# Fitting a minibinder to a Streptomyces anti-sigma factor antagonist

A binder that covers a greasy patch also displaces water from the polar groups beside it, and must offer them something in return. This site on an anti-sigma factor antagonist from an unclassified Streptomyces poses that problem: valine, isoleucine and phenylalanine lie among charged and hydrogen-bonding side chains.

Target sequence: MTSRPSAPKRLTTASRLIGQVTVLALTGAIDHDSVGHFAQGLAAIQGPAPKRIVVDFTQVTFMDSTGINVLVSTYRALQGSDGWIRVAGAAEGVLRVIQIVGVDTVIPCYSALEQALEA

Starting minibinder, 91 residues: SDEAVKEILEALREAKEKGESLEELYDRLMEIVEKYFPKEGKGRIPLSESDRELLKSIAIRDLNYLLNHDAKPEDIEQIAEFLKFFVQLRV

Computed backbone of the complex, before any changes:
Amino acid sequence: MTSRPSAPKRLTTASRLIGQVTVLALTGAIDHDSVGHFAQGLAAIQGPAPKRIVVDFTQVTFMDSTGINVLVSTYRALQGSDGWIRVAGAAEGVLRVIQIVGVDTVIPCYSALEQALEA
Amino acid sequence: SDEAVKEILEALREAKEKGESLEELYDRLMEIVEKYFPKEGKGRIPLSESDRELLKSIAIRDLNYLLNHDAKPEDIEQIAEFLKFFVQLRV
């Protein structure tokens, strides 16, 4: 039995803990083919509540509706706790989509990671 | 609703069989969504022409994906939810 090498990923994720906040950094495009990696990155965030998550969009080049749905699902999963999810560094086009669909009313968006961490 | 999901699924199947353009399919899906989720008054923010084109381009990319893959019920629900935002935010 041999495993095949993974296909090149269109989206990569890396997480790190800064104080009590987990920063999930995304690199690449979020679409139907890659959104599973985004969801996996969020699901891999472990530890007792409350979960405090900043999703770093600085290196995200594109996001379609699948990424929006992952953000909303994560927000809903954190309701009832003192946890939260925030977005940092989304480029103009991606941020505009978040704003148009109204997700920014429940998931605060900040222009820089530092702002999302200090809020 | 279940009914909107069924109509959207049927529209996708018909588009695949007939070779309907993505723009024609998009227009049909918008009509279905408006039928089940009519505008709820004034939109939260004004939408420019470029905003509408951006949302349409995203929707068309989603539809192209669904036509070229076996769409699952959850995929249909995702596109319906996205289009619902677009319909409900129009001014």
């Amino acid at each position: 039995m041999t495993s095949r090498p993974s296909a090149p990923k269109r989206l990569t994720t890396a997480s790190r803990l800064i104080g009590q906040v987990t920063v999930l950094a995304l690199t690449g495009a979020i679409d139907h083919d890659s959104v599973g990696h985004f969801a996996q990155g969020l699901a891999a965030i472990q530890g007792p509540a409350p979960k405090r998550i900043v999703v770093d969009f600085t290196q995200v080049t594109f996001m379609d509706s699948t990424g929006i749905n992952v953000l909303v699902s994560t927000y809903r999963a954190l309701q009832g706790s003192d946890g939260w999810i925030r977005v940092a560094g989304a480029a103009e086009g991606v941020l505009r989509v978040i704003q148009i669909v109204g997700v920014d009313t429940v998931i605060p968006c900040y222009s820089a990671l530092e702002q999302a961490l200090e809020a | 609703s279940d009914e909107a999901v069924k109509e959207i699924l049927e529209a996708l199947r018909e588009a695949k069989e007939k070779g309907e353009s993505l723009e024609e399919l998009y227009d049909r899906l918008m009509e279905i969504v408006e039928k089940y989720f009519p505008k709820e008054g004034k939109g939260r923010i004004p939408l420019s022409e470029s905003d509408r084109e951006l949302l349409k381009s995203i929707a068309i990319r989603d539809l192209n994906y669904l036509l070229n893959h076996d769409a699952k019920p959850e995929d249909i629900e995702q596109i319906a939810e996205f289009l619902k935002f677009f319909v409900q935010l129009r001014v």

All structures and outcomes here are computed predictions, and none has been checked by experiment. Each mutant is made from the current lead, the best design so far. Target residues are always labelled as such; all others belong to the binder.

## L54->V, R61->L and F82->M

With these edits, predicted affinity for the target worsens. In the starting design, L54 on helix 3 rests against target R96 and V97, R61 lies on target F62, and F82 on helix 4 meets target S65 and V101. The mutant cannot be placed reliably, so the loss cannot be traced to any one contact. The starting design remains the current lead.

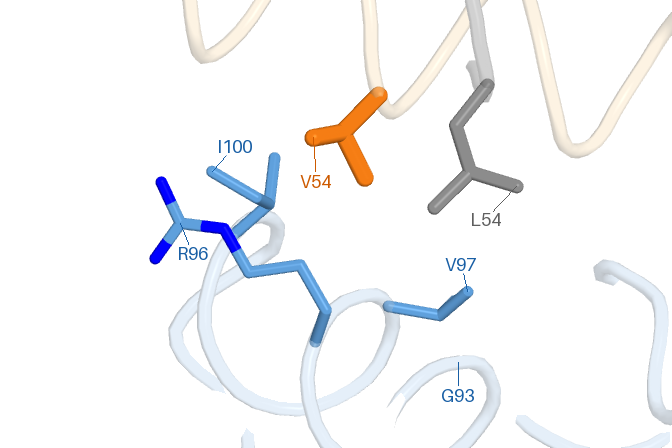
L54->V near target G93, R96, V97 and I100, with the old side chain gray, the new one orange and target residues blue. Here and below, any dashes link polar atoms that lie close in one sampled model; only those that persist from model to model count as bonds in the text.

## D51->W, R61->N and F82->L

The predicted call on this trio is that it reduces binding. D51 forms a salt bridge with target R96 and touches target I100. Tryptophan cannot supply that charge pairing, a plausible cost, but the mutant's pose is uncertain and two other edits accompany it.

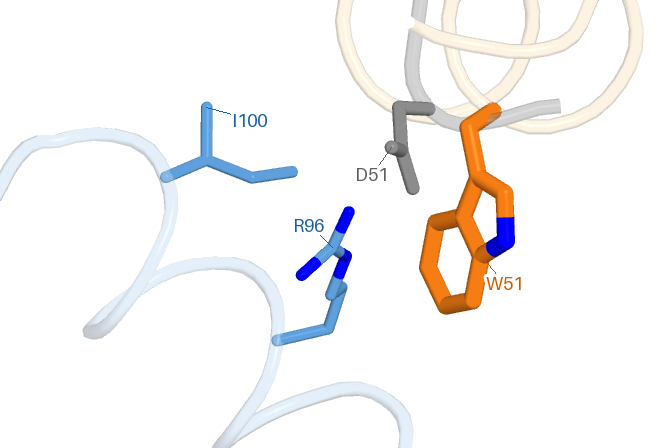
D51->W laid onto the earlier design's pose, beside target R96 and I100.

## R61->N and F82->L

Modelled binding by this mutant trails that of the current lead. D51 is intact here, so these two edits suffice for a loss. Both shorten side chains that reach the target, which may thin the packing, although no dependable structure emerges to show it.

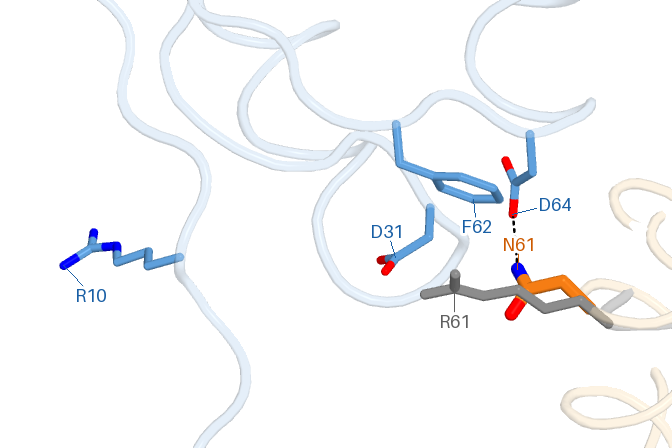
R61->N with target R10, D31, F62 and D64.

## I58->E and D75->G

This pair compromises predicted affinity. I58 lies against target D64 and V97, whereas D75 only grazes target H32. A carboxylate between an acid and a hydrocarbon should be costly, and glycine may loosen helix 4. Without a trustworthy pose, both remain inferences.

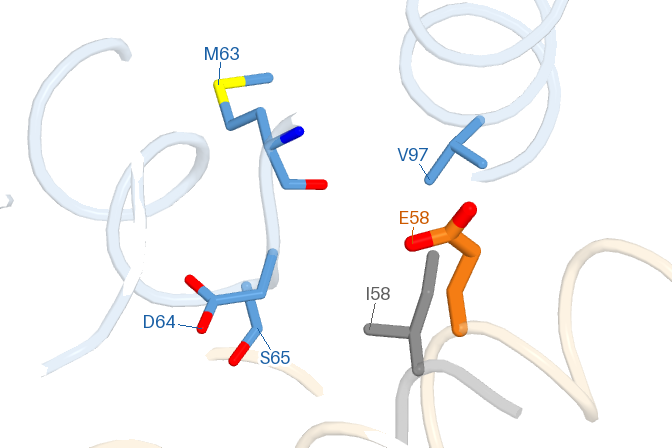
I58->E among target M63, D64, S65 and V97.

## G41->P, D62->E and Q78->D

In this mutant, computed target binding is greatly enhanced. D62 already hydrogen bonds to target S65. E62, one methylene longer, keeps that bond and adds others to target H32 and the backbone of target S65, despite staying near the like charge of target D64. Where Q78 simply touches target N69, D78 hydrogen bonds to it and also meets target S65.

Elsewhere, I58 gains contact with target F62, and F82 with target V97. Loop position 41 makes no lasting contact before or after. Better pairing of polar groups probably explains the gain, though no edit is isolated. All three pass into the current lead.

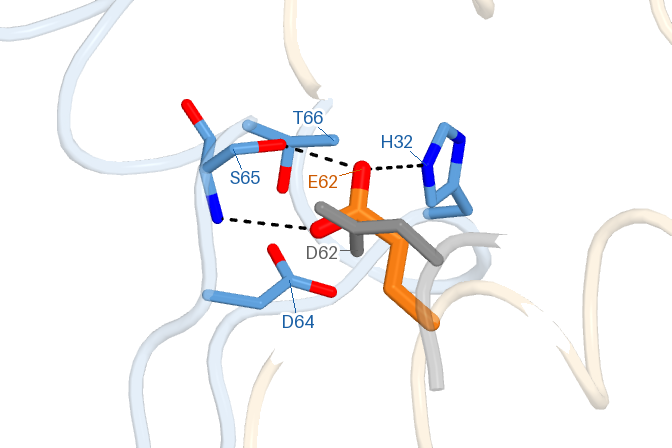
D62->E with target H32, D64, S65 and T66.

## L55->A, I79->V and L89->H

After these edits, expected affinity worsens sharply. L55 covers part of target I100, which L89 brushes, and I79 lightly touches target S65. Trimming hydrocarbon around the target isoleucine may be responsible, but the mutant has no well-defined placement to inspect.

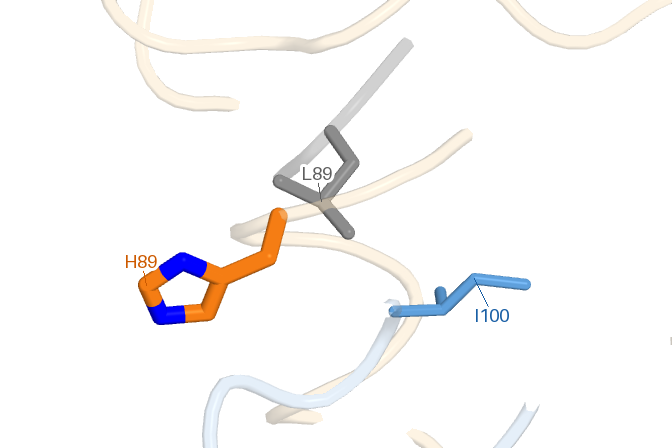
L89->H superimposed on the earlier design's pose, next to target I100.

## I58->V and F85->A

The prediction for this pair is enhanced binding. V58 retains the isoleucine's contacts with target F62 and D64 but gives up target V97. A85 still touches target V101, as the much larger phenylalanine does. These contacts do not explain the gain; perhaps smaller side chains let the helices settle more comfortably. Both edits join the current lead.

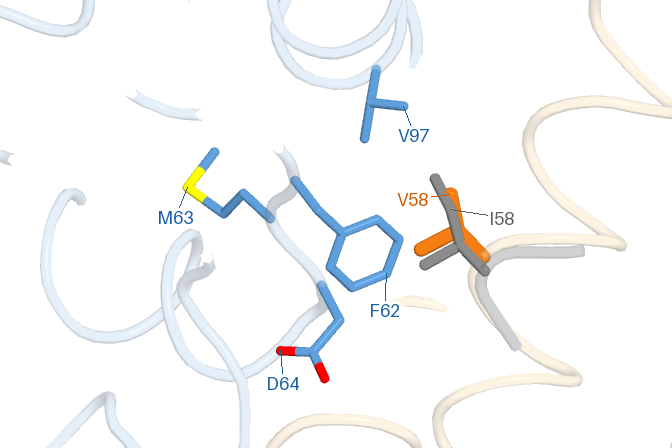
I58->V beside target F62, M63, D64 and V97.

## L47->I, R61->Y and L66->N

Predicted binding by this mutant falls far behind that of the current lead. I47 keeps the contact with target I100. Y61 stays on target F62 and adds a hydrogen bond to target D31, while N66 loses the leucine's faint touch on target H32.

Elsewhere, E62 loses its bond to target H32, Y65 leaves target D33, and D78 leaves target S65. The new hydrogen bond apparently cannot repay the disturbance to this network.

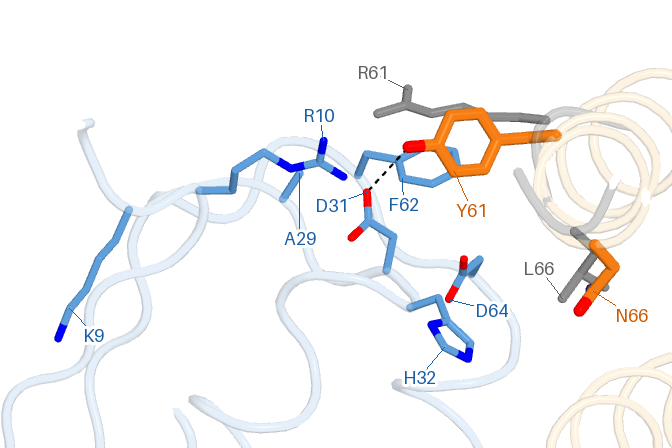
R61->Y and L66->N with target residues including D31, H32 and F62.

## L66->S and D78->N

These edits severely compromise modelled affinity. D78 sits against target S65, T66 and N69, hydrogen bonding to the last, while L66 only skims target H32. Asparagine preserves aspartate's size but removes its charge and turns an acceptor into a donor. That may matter, but the pose is unresolved and the serine could also contribute.

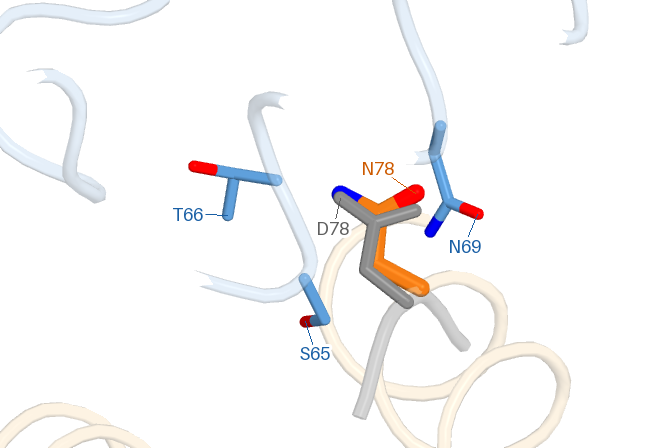
D78->N facing target S65, T66 and N69.

## R61->A, L66->H and L89->Y

Here, predicted target binding is greatly diminished. H66 makes fuller contact with target H32 than leucine does, but A61 scarcely reaches target F62 and Y89 loses hold of target I100. The hydrogen bonds from E62 to target H32 and from the I79 backbone to target S65 also vanish, as does the contact of D78 with target S65. Packing against the target histidine seems a poor substitute.

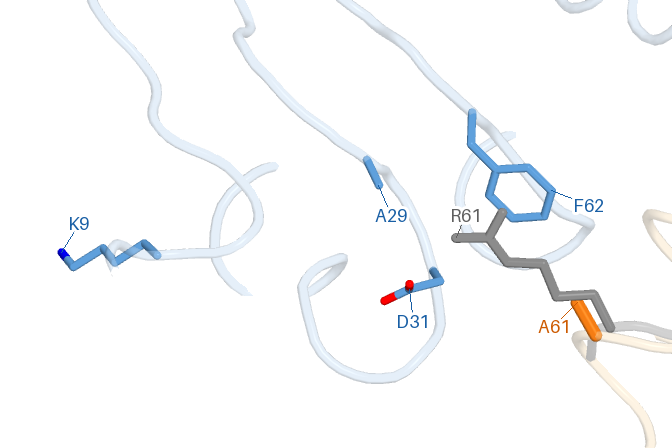
R61->A near target K9, A29, D31 and F62.

## V58->K and D78->S

With this pair, computed affinity worsens markedly. Lysine puts a long, charged chain where valine fits against target F62 and D64, and serine may be too short to keep the aspartate's bond to target N69. No reliable complex is predicted, so any attraction to target D64 is apparently insufficient.

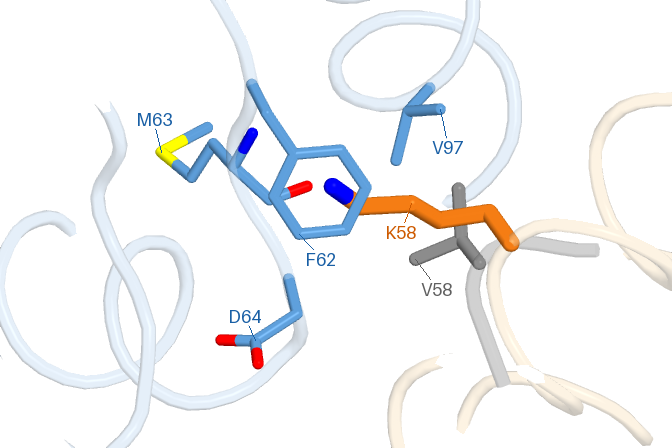
V58->K laid onto the earlier design's pose, among target F62, M63, D64 and V97.

## L66->H, D78->E and L89->I

The predicted call for these edits is much reduced binding. E78 still hydrogen bonds to target N69 but lacks the aspartate's packing against target S65 and T66. H66 again leans on target H32, and I89 drops away from target I100.

The bonds from E62 to target H32 and from the I79 backbone to target S65 are lost, and R61 approaches the like charge of target R10. Conserving charge at position 78 may be insufficient if the reach changes.

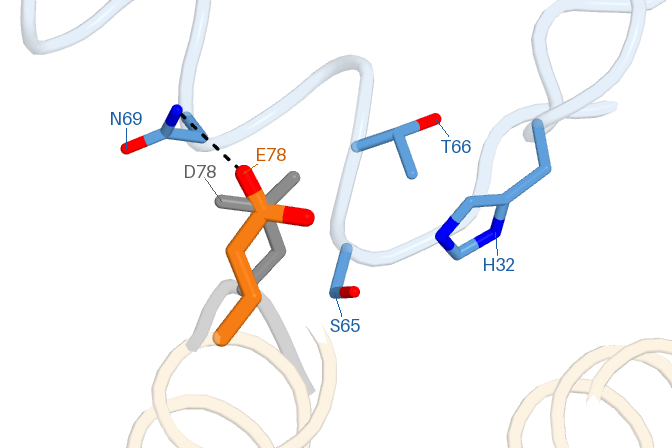
D78->E with target H32, S65, T66 and N69.

## Y65->R, D75->L and A85->W

Expected binding by this mutant trails that of the current lead by a wide margin. Y65 lies across target H32 and D33, D75 is marginal to the interface, and A85 meets target V101. Losing the tyrosine ring or crowding position 85 could each hurt, but the mutant's placement is too uncertain to tell.

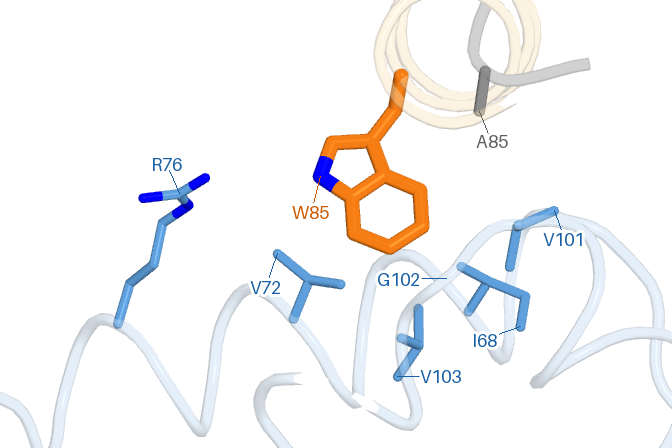
A85->W near target I68, V72, V101 and V103.

## L54->Y and R61->F

These two aromatic edits strongly compromise predicted affinity. L54 spans target G93, R96 and V97, whereas Y54 touches only the glycine. F61 keeps target F62 and adds target D31. F82 and A85 gain contact with target I100, which D51 gives up for packing against target R96. Target S65 loses both F82 and its bond to the I79 backbone. The pattern suggests that the binder shifts to accommodate the rings.

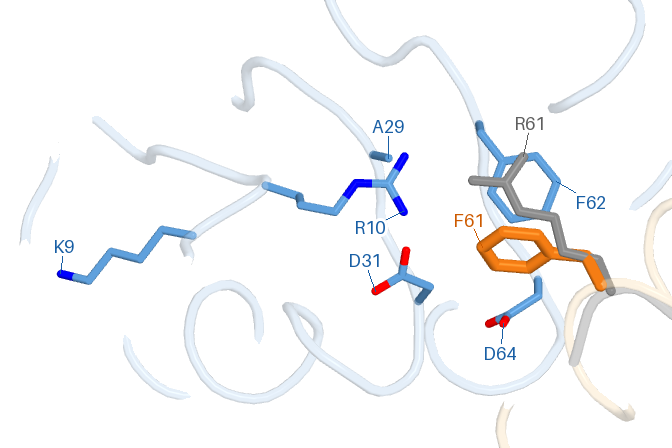
R61->F with target residues including R10, D31 and F62.

## V58->L and L89->I

In this mutant, modelled target binding is much diminished. L58 keeps target F62 but trades target D64 for target V97, and I89 again fails to hold target I100. Target S65 loses its contact with D78 and its bond to the I79 backbone. Both edits conserve hydrophobicity, so size and branching are the likelier causes.

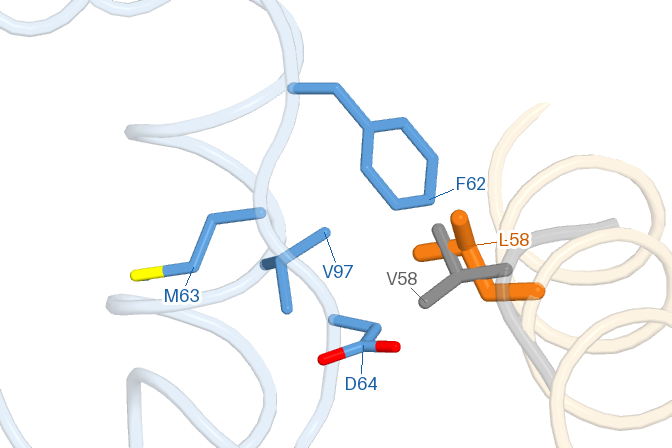
V58->L beside target F62, M63, D64 and V97.

## I60->T, F82->L and L89->N

With these edits, predicted affinity improves. N89 replaces the leucine's packing against target I100 with a hydrogen bond to that residue's backbone. L82 keeps target S65 while releasing target V97 and V101, and position 60 stays out of steady contact. Target R96 gains a hydrogen bond from the P46 backbone and packing from D51.

The new polar bonds may outweigh the lost packing. F82->L also occurs in two earlier losing mutants, so either its effect depends on context or its companions decide the result. All three edits enter the current lead.

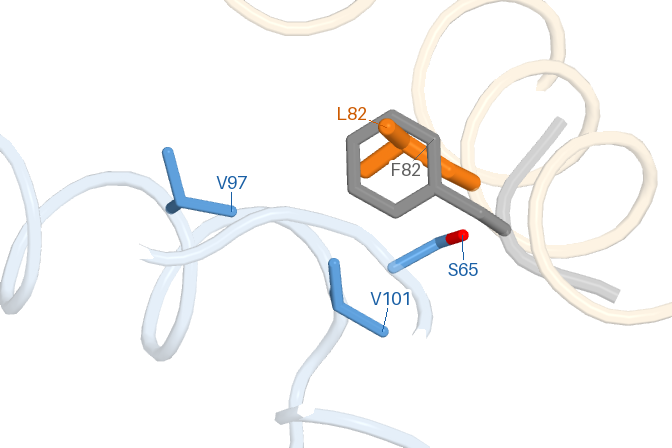
F82->L with target S65, V97 and V101.

## L54->H, L66->W and A85->K

The prediction for this trio is sharply reduced binding. Histidine replaces the leucine lying on target G93, R96 and V97, lysine brings charge toward target V101, and tryptophan adds bulk near target H32. Polar groups on nonpolar surface are a plausible liability, though the mutant yields no credible pose to confirm it. The edits are not kept.

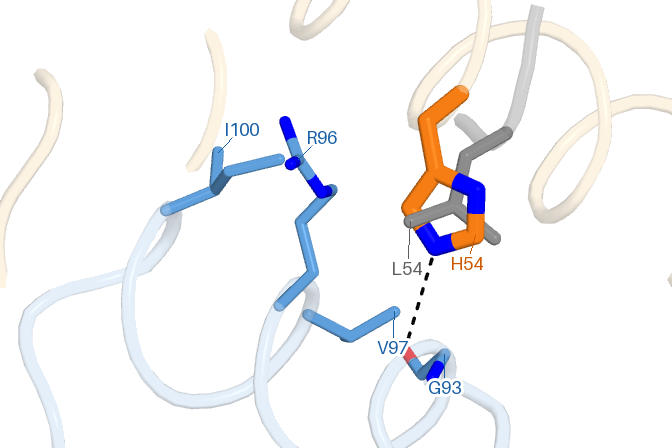
L54->H near target G93, R96, V97 and I100.

## The resulting design

The best design overall carries G41->P, I58->V, I60->T, D62->E, Q78->D, F82->L, F85->A and L89->N. Its interface is modelled with confidence, and its predicted binding far exceeds that of the starting design.

Final sequence: SDEAVKEILEALREAKEKGESLEELYDRLMEIVEKYFPKEPKGRIPLSESDRELLKSVATRELNYLLNHDAKPEDIEDIAELLKAFVQNRV

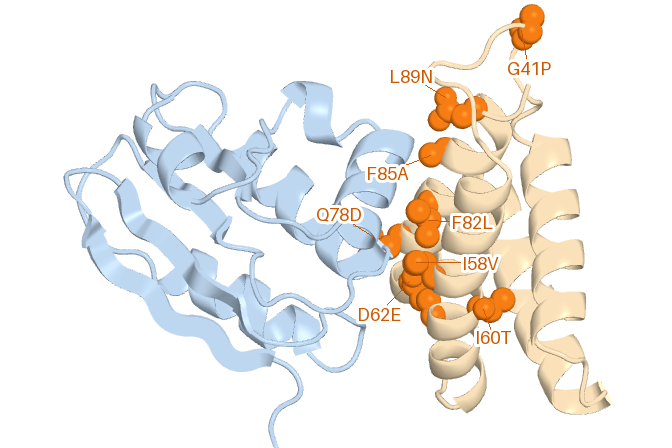
The whole final complex, with the target pale blue, the binder pale orange and side chains that differ from the start as orange spheres.

## What this target wants from a binder

The predictions favor a closely fitted polar network around target H32, S65 and N69. It is served by glutamate at binder position 62, aspartate at 78 and the backbone of I79, with Y65 covering target H32 and D33. Every losing mutant with an interpretable pose gives up some contact with target S65.

Along the target helix bearing R96, V97 and I100, they favor hydrocarbon from binder I45, L47 and L54, a salt bridge from D51, and hydrogen bonds to target backbone from R44 and N89. Modest side chains suit the remaining packing positions: valine at 58, leucine at 82 and alanine at 85. Arginine at 61 stays against target F62, and every mutant replacing it fares worse.

The predictions disfavor combinations that put charge or leucine at 58, bulk or charge at 85, or substitutes for L54, L66 or D78. Because the edits always come in groups, these are preferences inferred from combinations. Their common theme is that a new contact is worth little if it unseats the hydrogen bonds already in place.